# Shaping a nanobody against a HigA antitoxin

The target is a HigA-family antidote protein from Bacteroidota, the antitoxin of a toxin–antitoxin module; the sequence used may be just one domain. The site is largely helical, mixing hydrophobic and acidic side chains, and includes a loop near the N-terminus.

Target sequence: MNNLKKSHTFPLIHPGTILKEDVIETRNLTVTSAADYLQISRPMLSNILNGKAAITASMAIRIAAVFGGTASIWVDLQSEYDLRKAEMEFAAHPIEFQSVA

Starting nanobody: DVQLVESGGGLVQAGGSLRVSCAASGRTYILYRMGWFRQAPGKEREFVAAISLDDGSTYYADSVKGRFTISRDSAKNTVYLQMNSLKPEDTAVYYCAAQITRNSRYIYQADYYFYWGQGTQVTVSS

Modelled complex:
Amino acid sequence: MNNLKKSHTFPLIHPGTILKEDVIETRNLTVTSAADYLQISRPMLSNILNGKAAITASMAIRIAAVFGGTASIWVDLQSEYDLRKAEMEFAAHPIEFQSVA
Amino acid sequence: DVQLVESGGGLVQAGGSLRVSCAASGRTYILYRMGWFRQAPGKEREFVAAISLDDGSTYYADSVKGRFTISRDSAKNTVYLQMNSLKPEDTAVYYCAAQITRNSRYIYQADYYFYWGQGTQVTVSS
């Protein structure tokens, strides 16, 4: 039986929702205009904002350059999301591993 | 959106005590850590104290250890900074700030706090 740590006390939040609600919408920007500032297509930005695509390191740099702040925060938020999502998936469908530590 | 609102600042004599509060509202469930920074005129903003909202761990700048205590009321999404044995050099605007990442390497660095309050003035007279 796999003994991976159970889910965290905090909800699972895709970092795209933070970008959408706390960065873009607070500046009264449309998805189209925000995509123009970031120099990416509107569909690419829309996928990120709706949690369908990851914030890559390249995207994190663009976000920091356009909106300010520190690029590494976005990288960390994405990594935390990915790990927690994977932990939930393994908890739902456990796999046994033999430790060699 | 998240809003942080400080209160409790004011004028106090050296050696006195003051408690400042920071109430978080809005999407507070995304906050992993809350803390305090301060900025005196002509100086850079500096870390004062922080508390992790998941396990209650506390962190302090060396200059305030033993004199300041950070605490929280999780039911109210409120963080308190109890400041004792105040000195004139503690005079500053005190800012509440919050982190949305779990990475502990960023605890002391203002650039890694995503949300900020408007600040509350603390003045310590001699």

Every structure and binding effect here, however plausible, is computed rather than measured. Numbering runs sequentially along each chain, following no antibody scheme. Target residues are marked as such; all others belong to the nanobody. Each round mutates the working design, the best one so far.

## Round 1

What does p.Arg27Met/p.Tyr112Ser do to the starting nanobody?

Prediction: The pair is predicted to impair binding and is dropped. Arg27 in CDR1 forms salt bridges with target Glu21 and Asp22, while Tyr112 in CDR3 rests against target Thr70 and Ile73. The mutant cannot be placed reliably; losing either the charge or the ring could be responsible.

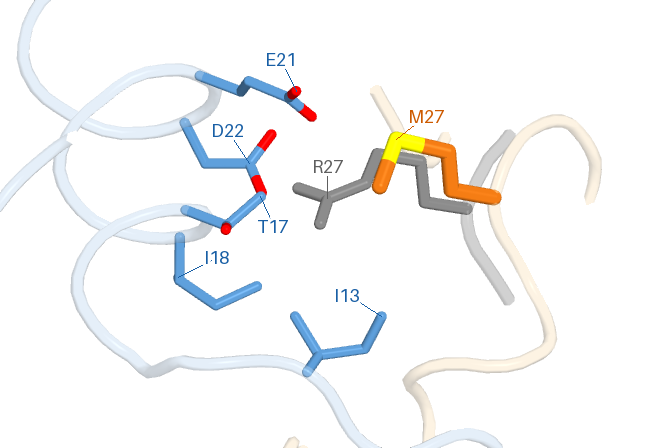
The p.Arg27Met site near target Glu21 and Asp22, with the old side chain gray, the new one orange and target residues blue. These views use one predicted model apiece and draw its polar contacts as dashes; the discussion ignores those that don't recur across predictions.

## Round 2

How does swapping isomers, p.Ile100Leu, affect the complex?

Prediction: The mutant is a poorer predicted binder, so isoleucine stays. Both CDR3 side chains touch target Ile18 and Leu77, but neighboring Thr101 trades contact with target Asp76 and Leu77 for a hydrogen bond to target Glu80. Different branching may nudge the loop.

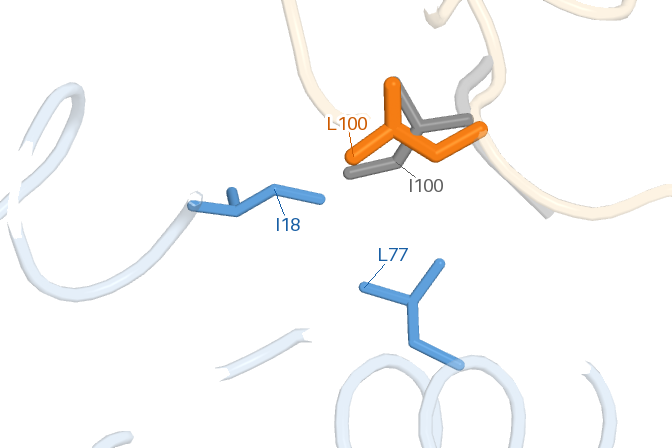
The p.Ile100Leu site beside target Ile18 and Leu77.

## Round 3

What follows from removing one hydroxyl with p.Tyr112Phe?

Prediction: This is predicted to destabilize the complex, and tyrosine remains. Phenylalanine keeps target Thr70 but loses target Ile73. Thr101 rearranges as before, and Asp54 in CDR2 leaves target Phe10. The hydroxyl may help seat the ring.

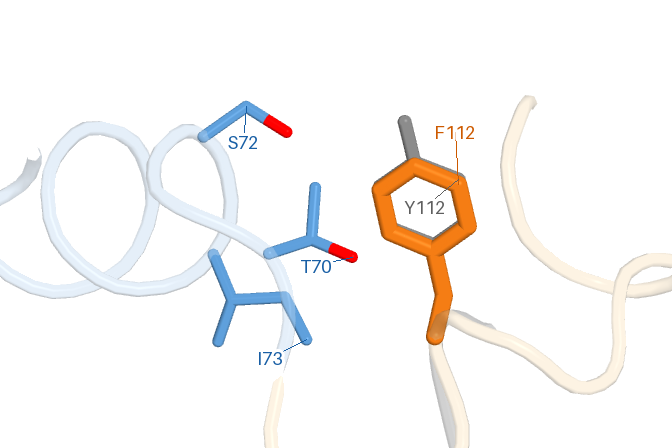
The p.Tyr112Phe site with target Thr70, Ser72 and Ile73.

## Round 4

What would you expect from p.Phe114Val in CDR3?

Prediction: Valine is predicted to impair binding and is discarded. Phe114 nestles against target Ile18 and Trp74, whereas the mutant yields no dependable bound structure. Valine is hydrophobic too, but probably too short to fill that space.

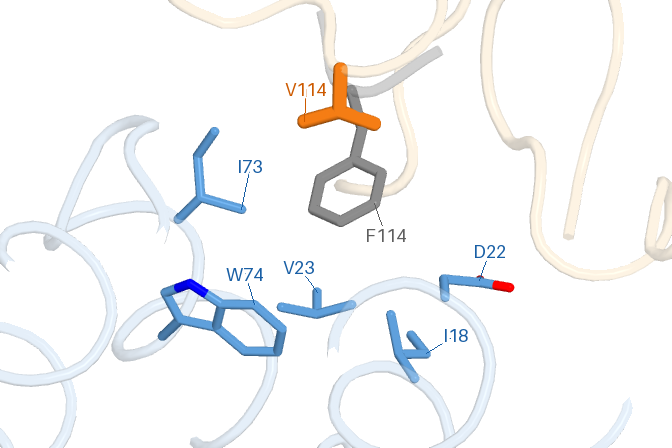
The p.Phe114Val site near target Ile18, Ile73 and Trp74.

## Round 5

How does p.Asp54Tyr/p.Thr101Arg/p.Tyr106Leu fare?

Prediction: It is a far poorer predicted binder, leaving the working design unchanged. Originally, Asp54 touches target Phe10, Thr101 meets target Asp76 and Leu77, and Tyr106 in CDR3 hydrogen-bonds to target Asp76. Added bulk or the lost hydroxyl might matter, but the mutant's placement is too uncertain to tell.

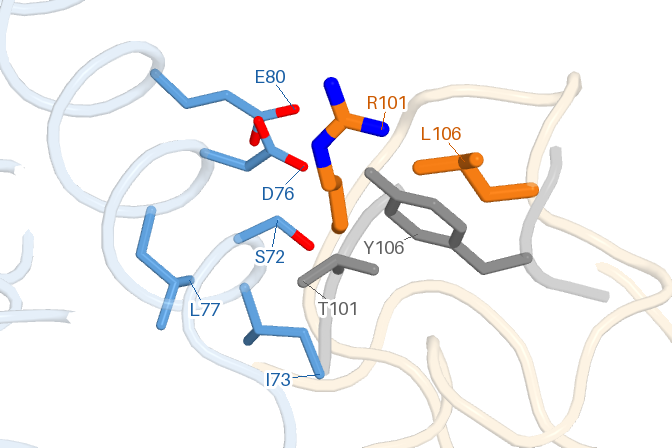
The p.Thr101Arg/p.Tyr106Leu sites near target Asp76, Leu77 and Glu80.

## Round 6

What happens with p.Leu53Pro/p.Arg102Gly?

Prediction: Together they are predicted to destabilize the complex greatly, and neither is kept. Leu53 in CDR2 has no consistent partner, but Arg102 in CDR3 hydrogen-bonds to target His8 and, through the backbone, target Glu80. No trustworthy complex emerges. Proline restricts a backbone and glycine loosens it, so either loop could be disturbed.

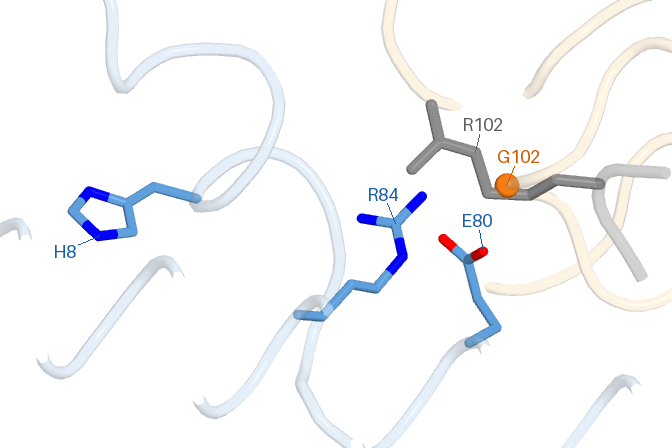
The p.Arg102Gly site with target His8, Glu80 and Arg84.

## Round 7

What comes of exchanging a ring for a charge, p.Tyr106Arg?

Prediction: Arginine is predicted to improve binding and joins the working design. Tyrosine touches and hydrogen-bonds to target Asp76, yet arginine makes no persistent contact in this model, so contacts do not explain the gain. Longer-range attraction to the acidic surface is one possibility.

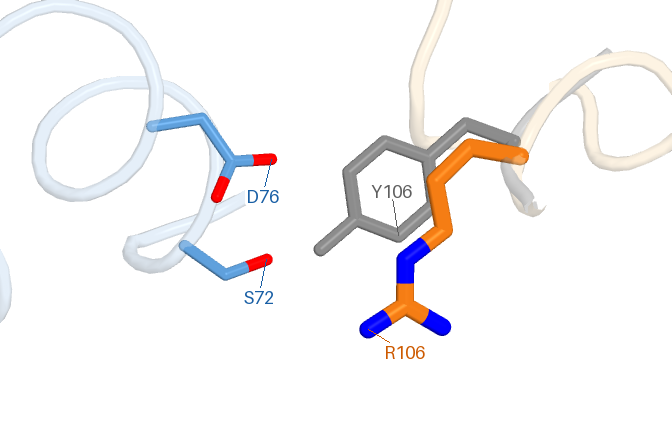
The p.Tyr106Arg site beside target Ser72 and Asp76.

## Round 8

Which way does p.Tyr32Phe/p.Asp54Ser/p.Arg102Tyr move the design?

Prediction: The result is a poorer predicted binder and is set aside. Position 32 in CDR1 and position 54 still touch target Phe10, and Tyr102 retains target Glu80. Both new rings reach target His8, and Arg106 forms a salt bridge with target Asp76, while Ile100 loses target Ile18. Added contacts need not mean better predicted binding.

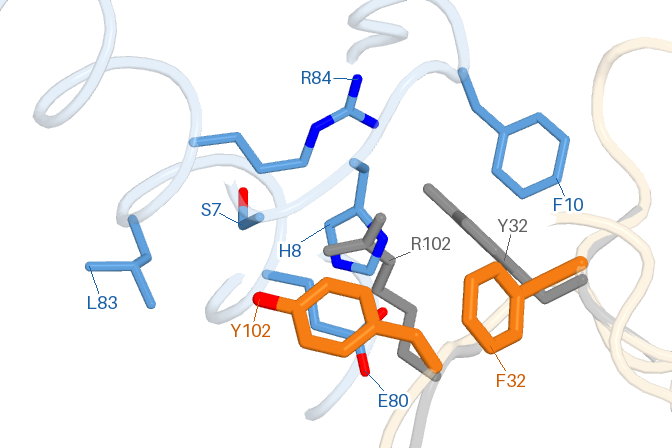
The p.Tyr32Phe/p.Arg102Tyr sites near target His8, Phe10 and Glu80.

## Round 9

What is the effect of p.Arg27Tyr/p.Arg102Leu/p.Tyr112Glu?

Prediction: This combination is predicted to impair binding severely and is rejected. The nanobody shifts on the target. Tyr27 touches target Ile13 and hydrogen-bonds to target Glu21, but the salt bridges disappear. Leu102 lets go of target Glu80, and Glu112 only grazes target Thr70, Ser72 and Ile73. All three mutations make the binder more negative, which probably suits this acidic site badly.

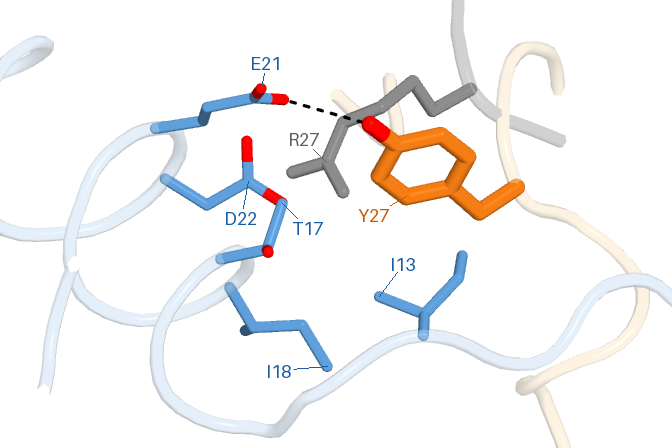
The p.Arg27Tyr site with target Ile13, Glu21 and Asp22.

## Round 10

And what of p.Tyr29Pro/p.Arg102Met?

Prediction: The pair is predicted to stabilize the complex, and both carry forward. In CDR1, Pro29 keeps target Pro11 but gives up target Ile13. Met102 preserves arginine's packing and backbone hydrogen bond with target Glu80, suggesting that a long, flexible chain can serve without a charge. The contacts reveal no clear source for the gain.

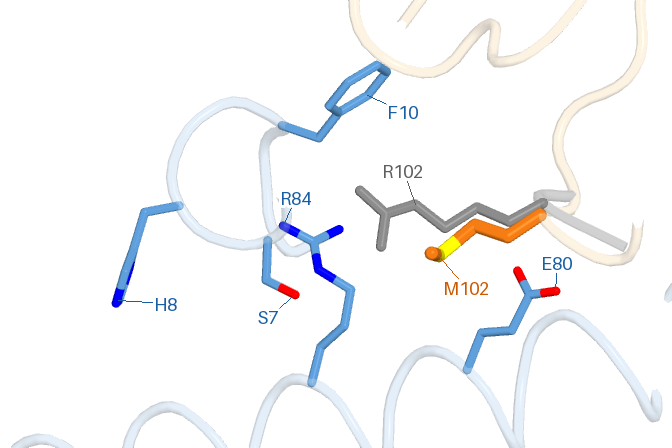
The p.Arg102Met site near target Phe10, Glu80 and Arg84.

## Round 11

How does p.Pro29Tyr/p.Asp54His/p.Tyr115Phe compare?

Prediction: It is a better predicted binder and becomes the working design. Restored Tyr29 touches target Ile13 instead of target Pro11. His54 stays against target Phe10, adds a hydrogen bond to target Thr9 and removes a negative charge. Phe115 in CDR3 still meets target Asp22, without tyrosine's hydrogen bond. Elsewhere, framework Asp1 gains target Thr26 and Thr101 switches to target Glu80. Histidine is a plausible contributor, but its effect is not isolated.

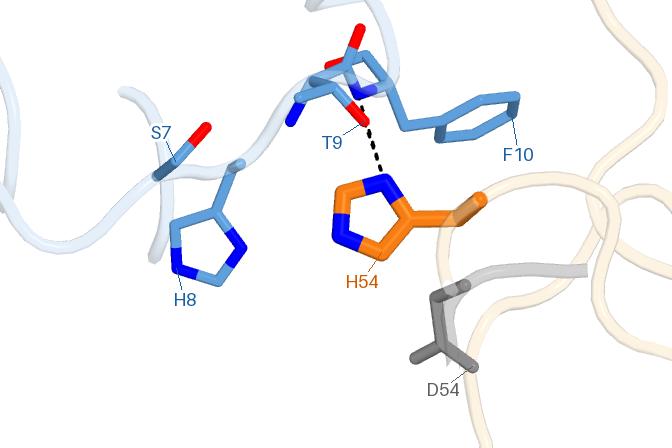
The p.Asp54His site beside target Thr9 and Phe10.

## Round 12

Where does p.His54Asp/p.Asp111Glu/p.Phe115Tyr lead?

Prediction: It is predicted to destabilize the complex substantially and goes no further. Position 54 loses its hydrogen bond to target Thr9, Tyr115 regains one to target Asp22, and position 111 in CDR3 keeps its backbone bond to target Thr70. Met102 also loses a contact with target Phe10. Undoing two earlier mutations may explain the decline, though Glu111 could contribute.

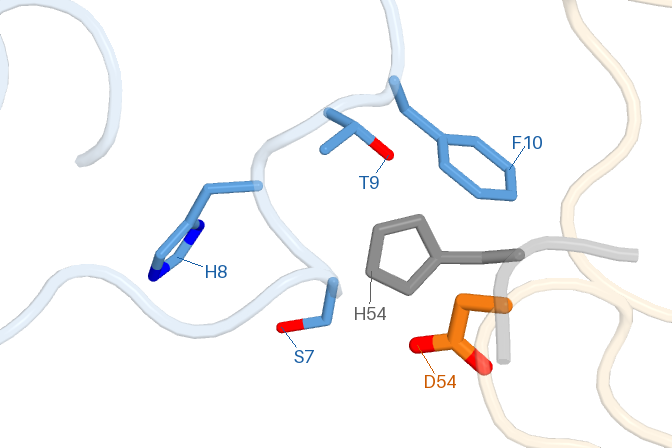
The p.His54Asp site beside target Thr9 and Phe10.

## Round 13

What should we expect of p.Tyr32Asn/p.Arg106Pro/p.Phe114His?

Prediction: A much poorer predicted binder results, so the working design stands. There, Tyr32 leans on target Phe10, Arg106 now pairs with target Asp76, and Phe114 sits among target Ile18, Ile73 and Trp74. The mutant has no reliable placement. Polar replacements at hydrophobic contacts and a proline in CDR3 could each be costly.

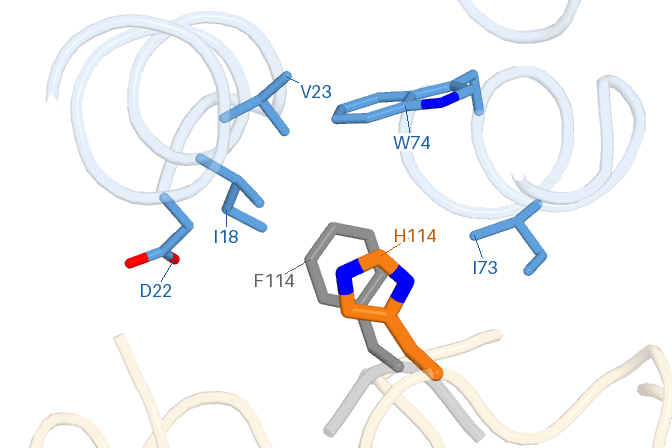
The p.Phe114His site near target Ile18, Ile73 and Trp74.

## Round 14

How does the complex respond to p.Phe115Leu?

Prediction: Leucine is predicted to impair binding, and phenylalanine stays. The ring's contact with target Asp22 vanishes without a lasting replacement from leucine. Among other rearrangements, Arg27 stops packing against that aspartate and Met102 leaves target Phe10. An aromatic ring may help organize this edge.

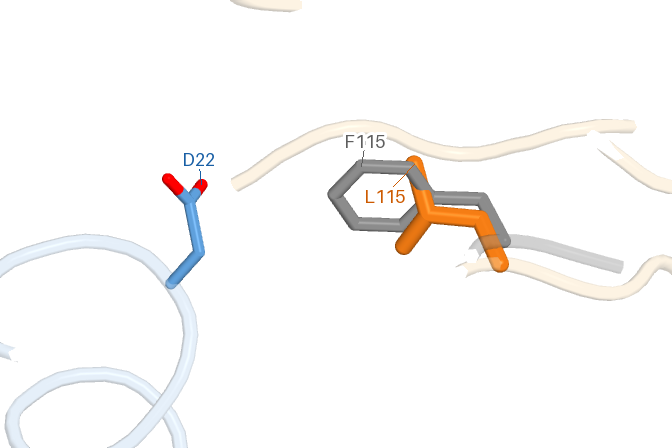
The p.Phe115Leu site next to target Asp22.

## Round 15

What does p.Leu31Phe in CDR1 bring?

Prediction: It gives a poorer predicted binder and is not retained. Either side chain merely brushes target Phe10. However, Asp1 loses target Asp22 and Thr26, and Arg27 loses its packing against target Asp22, suggesting an indirect effect of the larger residue.

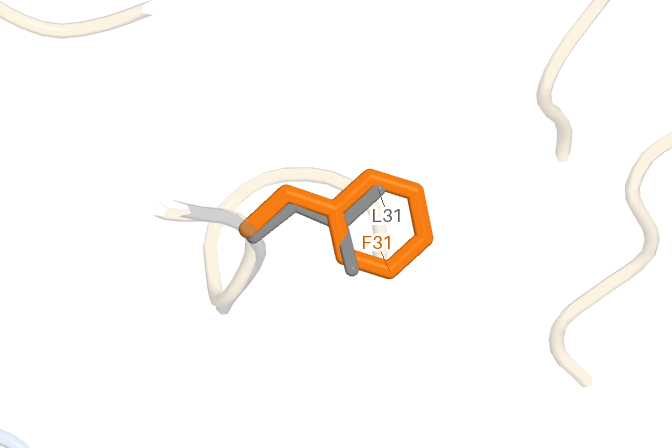
The p.Leu31Phe site, with no target residue near enough to draw.

## Round 16

How about p.Leu31Met/p.Phe114Tyr?

Prediction: These mutations are predicted to destabilize the complex markedly and are abandoned. Met31, like leucine, hardly reaches target Phe10. Tyr114 gives up close packing with target Ile18, Ile73 and Trp74, only skimming target Asp22, Val23 and Trp74. A hydroxyl probably fits this hydrophobic patch poorly, although methionine may share the blame.

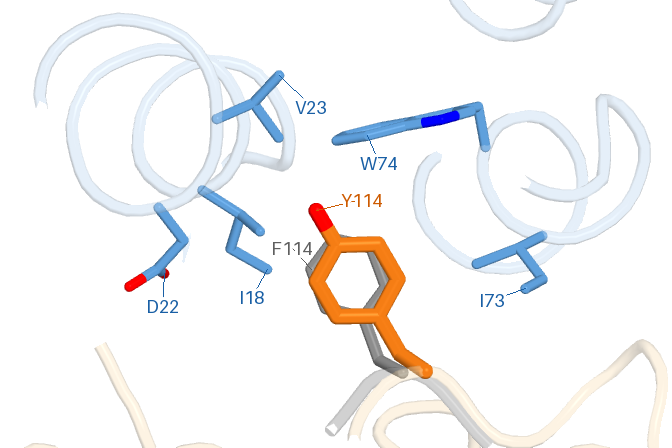
The p.Phe114Tyr site among target Ile18, Asp22, Val23, Ile73 and Trp74.

## Round 17

What results from p.Leu31Phe/p.Ile100Arg/p.Arg106Ser?

Prediction: The trio is predicted to impair binding greatly and is not adopted. Phe31 remains peripheral. Arg100 leaves target Leu77 for target Ile13 and Ile18, forming salt bridges with target Glu21 and Asp22. Ser106 forfeits the bridge to target Asp76, while Asp1 and Arg27 lose contacts. Arg100 may be competing for acids that Arg27 already serves.

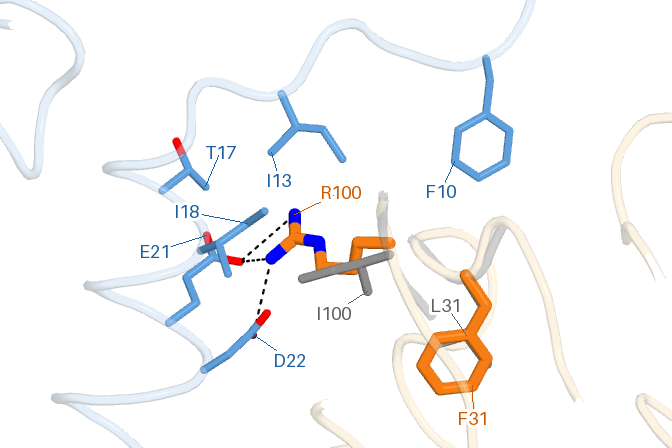
The p.Leu31Phe/p.Ile100Arg sites, with the old binder overlaid on the new pose, near target Phe10, Ile18, Glu21 and Asp22.

## What does this target want from a binder?

The best design comes from round 11. Carrying p.Asp54His/p.Arg102Met/p.Tyr106Arg/p.Tyr115Phe, it is a far better predicted binder than the start, with a confidently modelled interface.

Final sequence: DVQLVESGGGLVQAGGSLRVSCAASGRTYILYRMGWFRQAPGKEREFVAAISLHDGSTYYADSVKGRFTISRDSAKNTVYLQMNSLKPEDTAVYYCAAQITMNSRRIYQADYYFFWGQGTQVTVSS

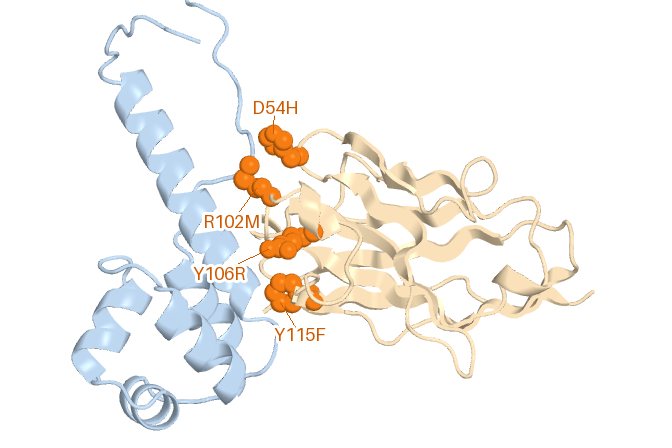
The whole final complex, with the target pale blue, the binder pale orange and side chains that differ from the start as orange spheres.

The predictions favor a hydrophobic center: Phe114 against target Ile18, Ile73 and Trp74, and Ile100 against target Leu77. Around it, they favor well-placed positive charges, with Arg27 facing target Glu21 and Asp22, and Arg106 facing target Asp76. Tyr112 is preferred with its hydroxyl, which bonds to target Ser72, and position 115 with an aromatic ring.

Along the target's N-terminal loop, the best model sets Tyr29 and Ile30 on target Ile13, Tyr32 on target Phe10, and hydrogen-bonding His54 at target Thr9. Flexible Met102 spans target Phe10, Glu80 and Arg84. These preferences are less certain, since none is tested alone.

The predictions argue against smaller or more polar residues at 114, leucine at 100 or 115, extra bulk at 31, and combinations that strip away Arg27 or Arg106. New contacts alone are no guarantee of better predicted binding, so weigh each against what it displaces.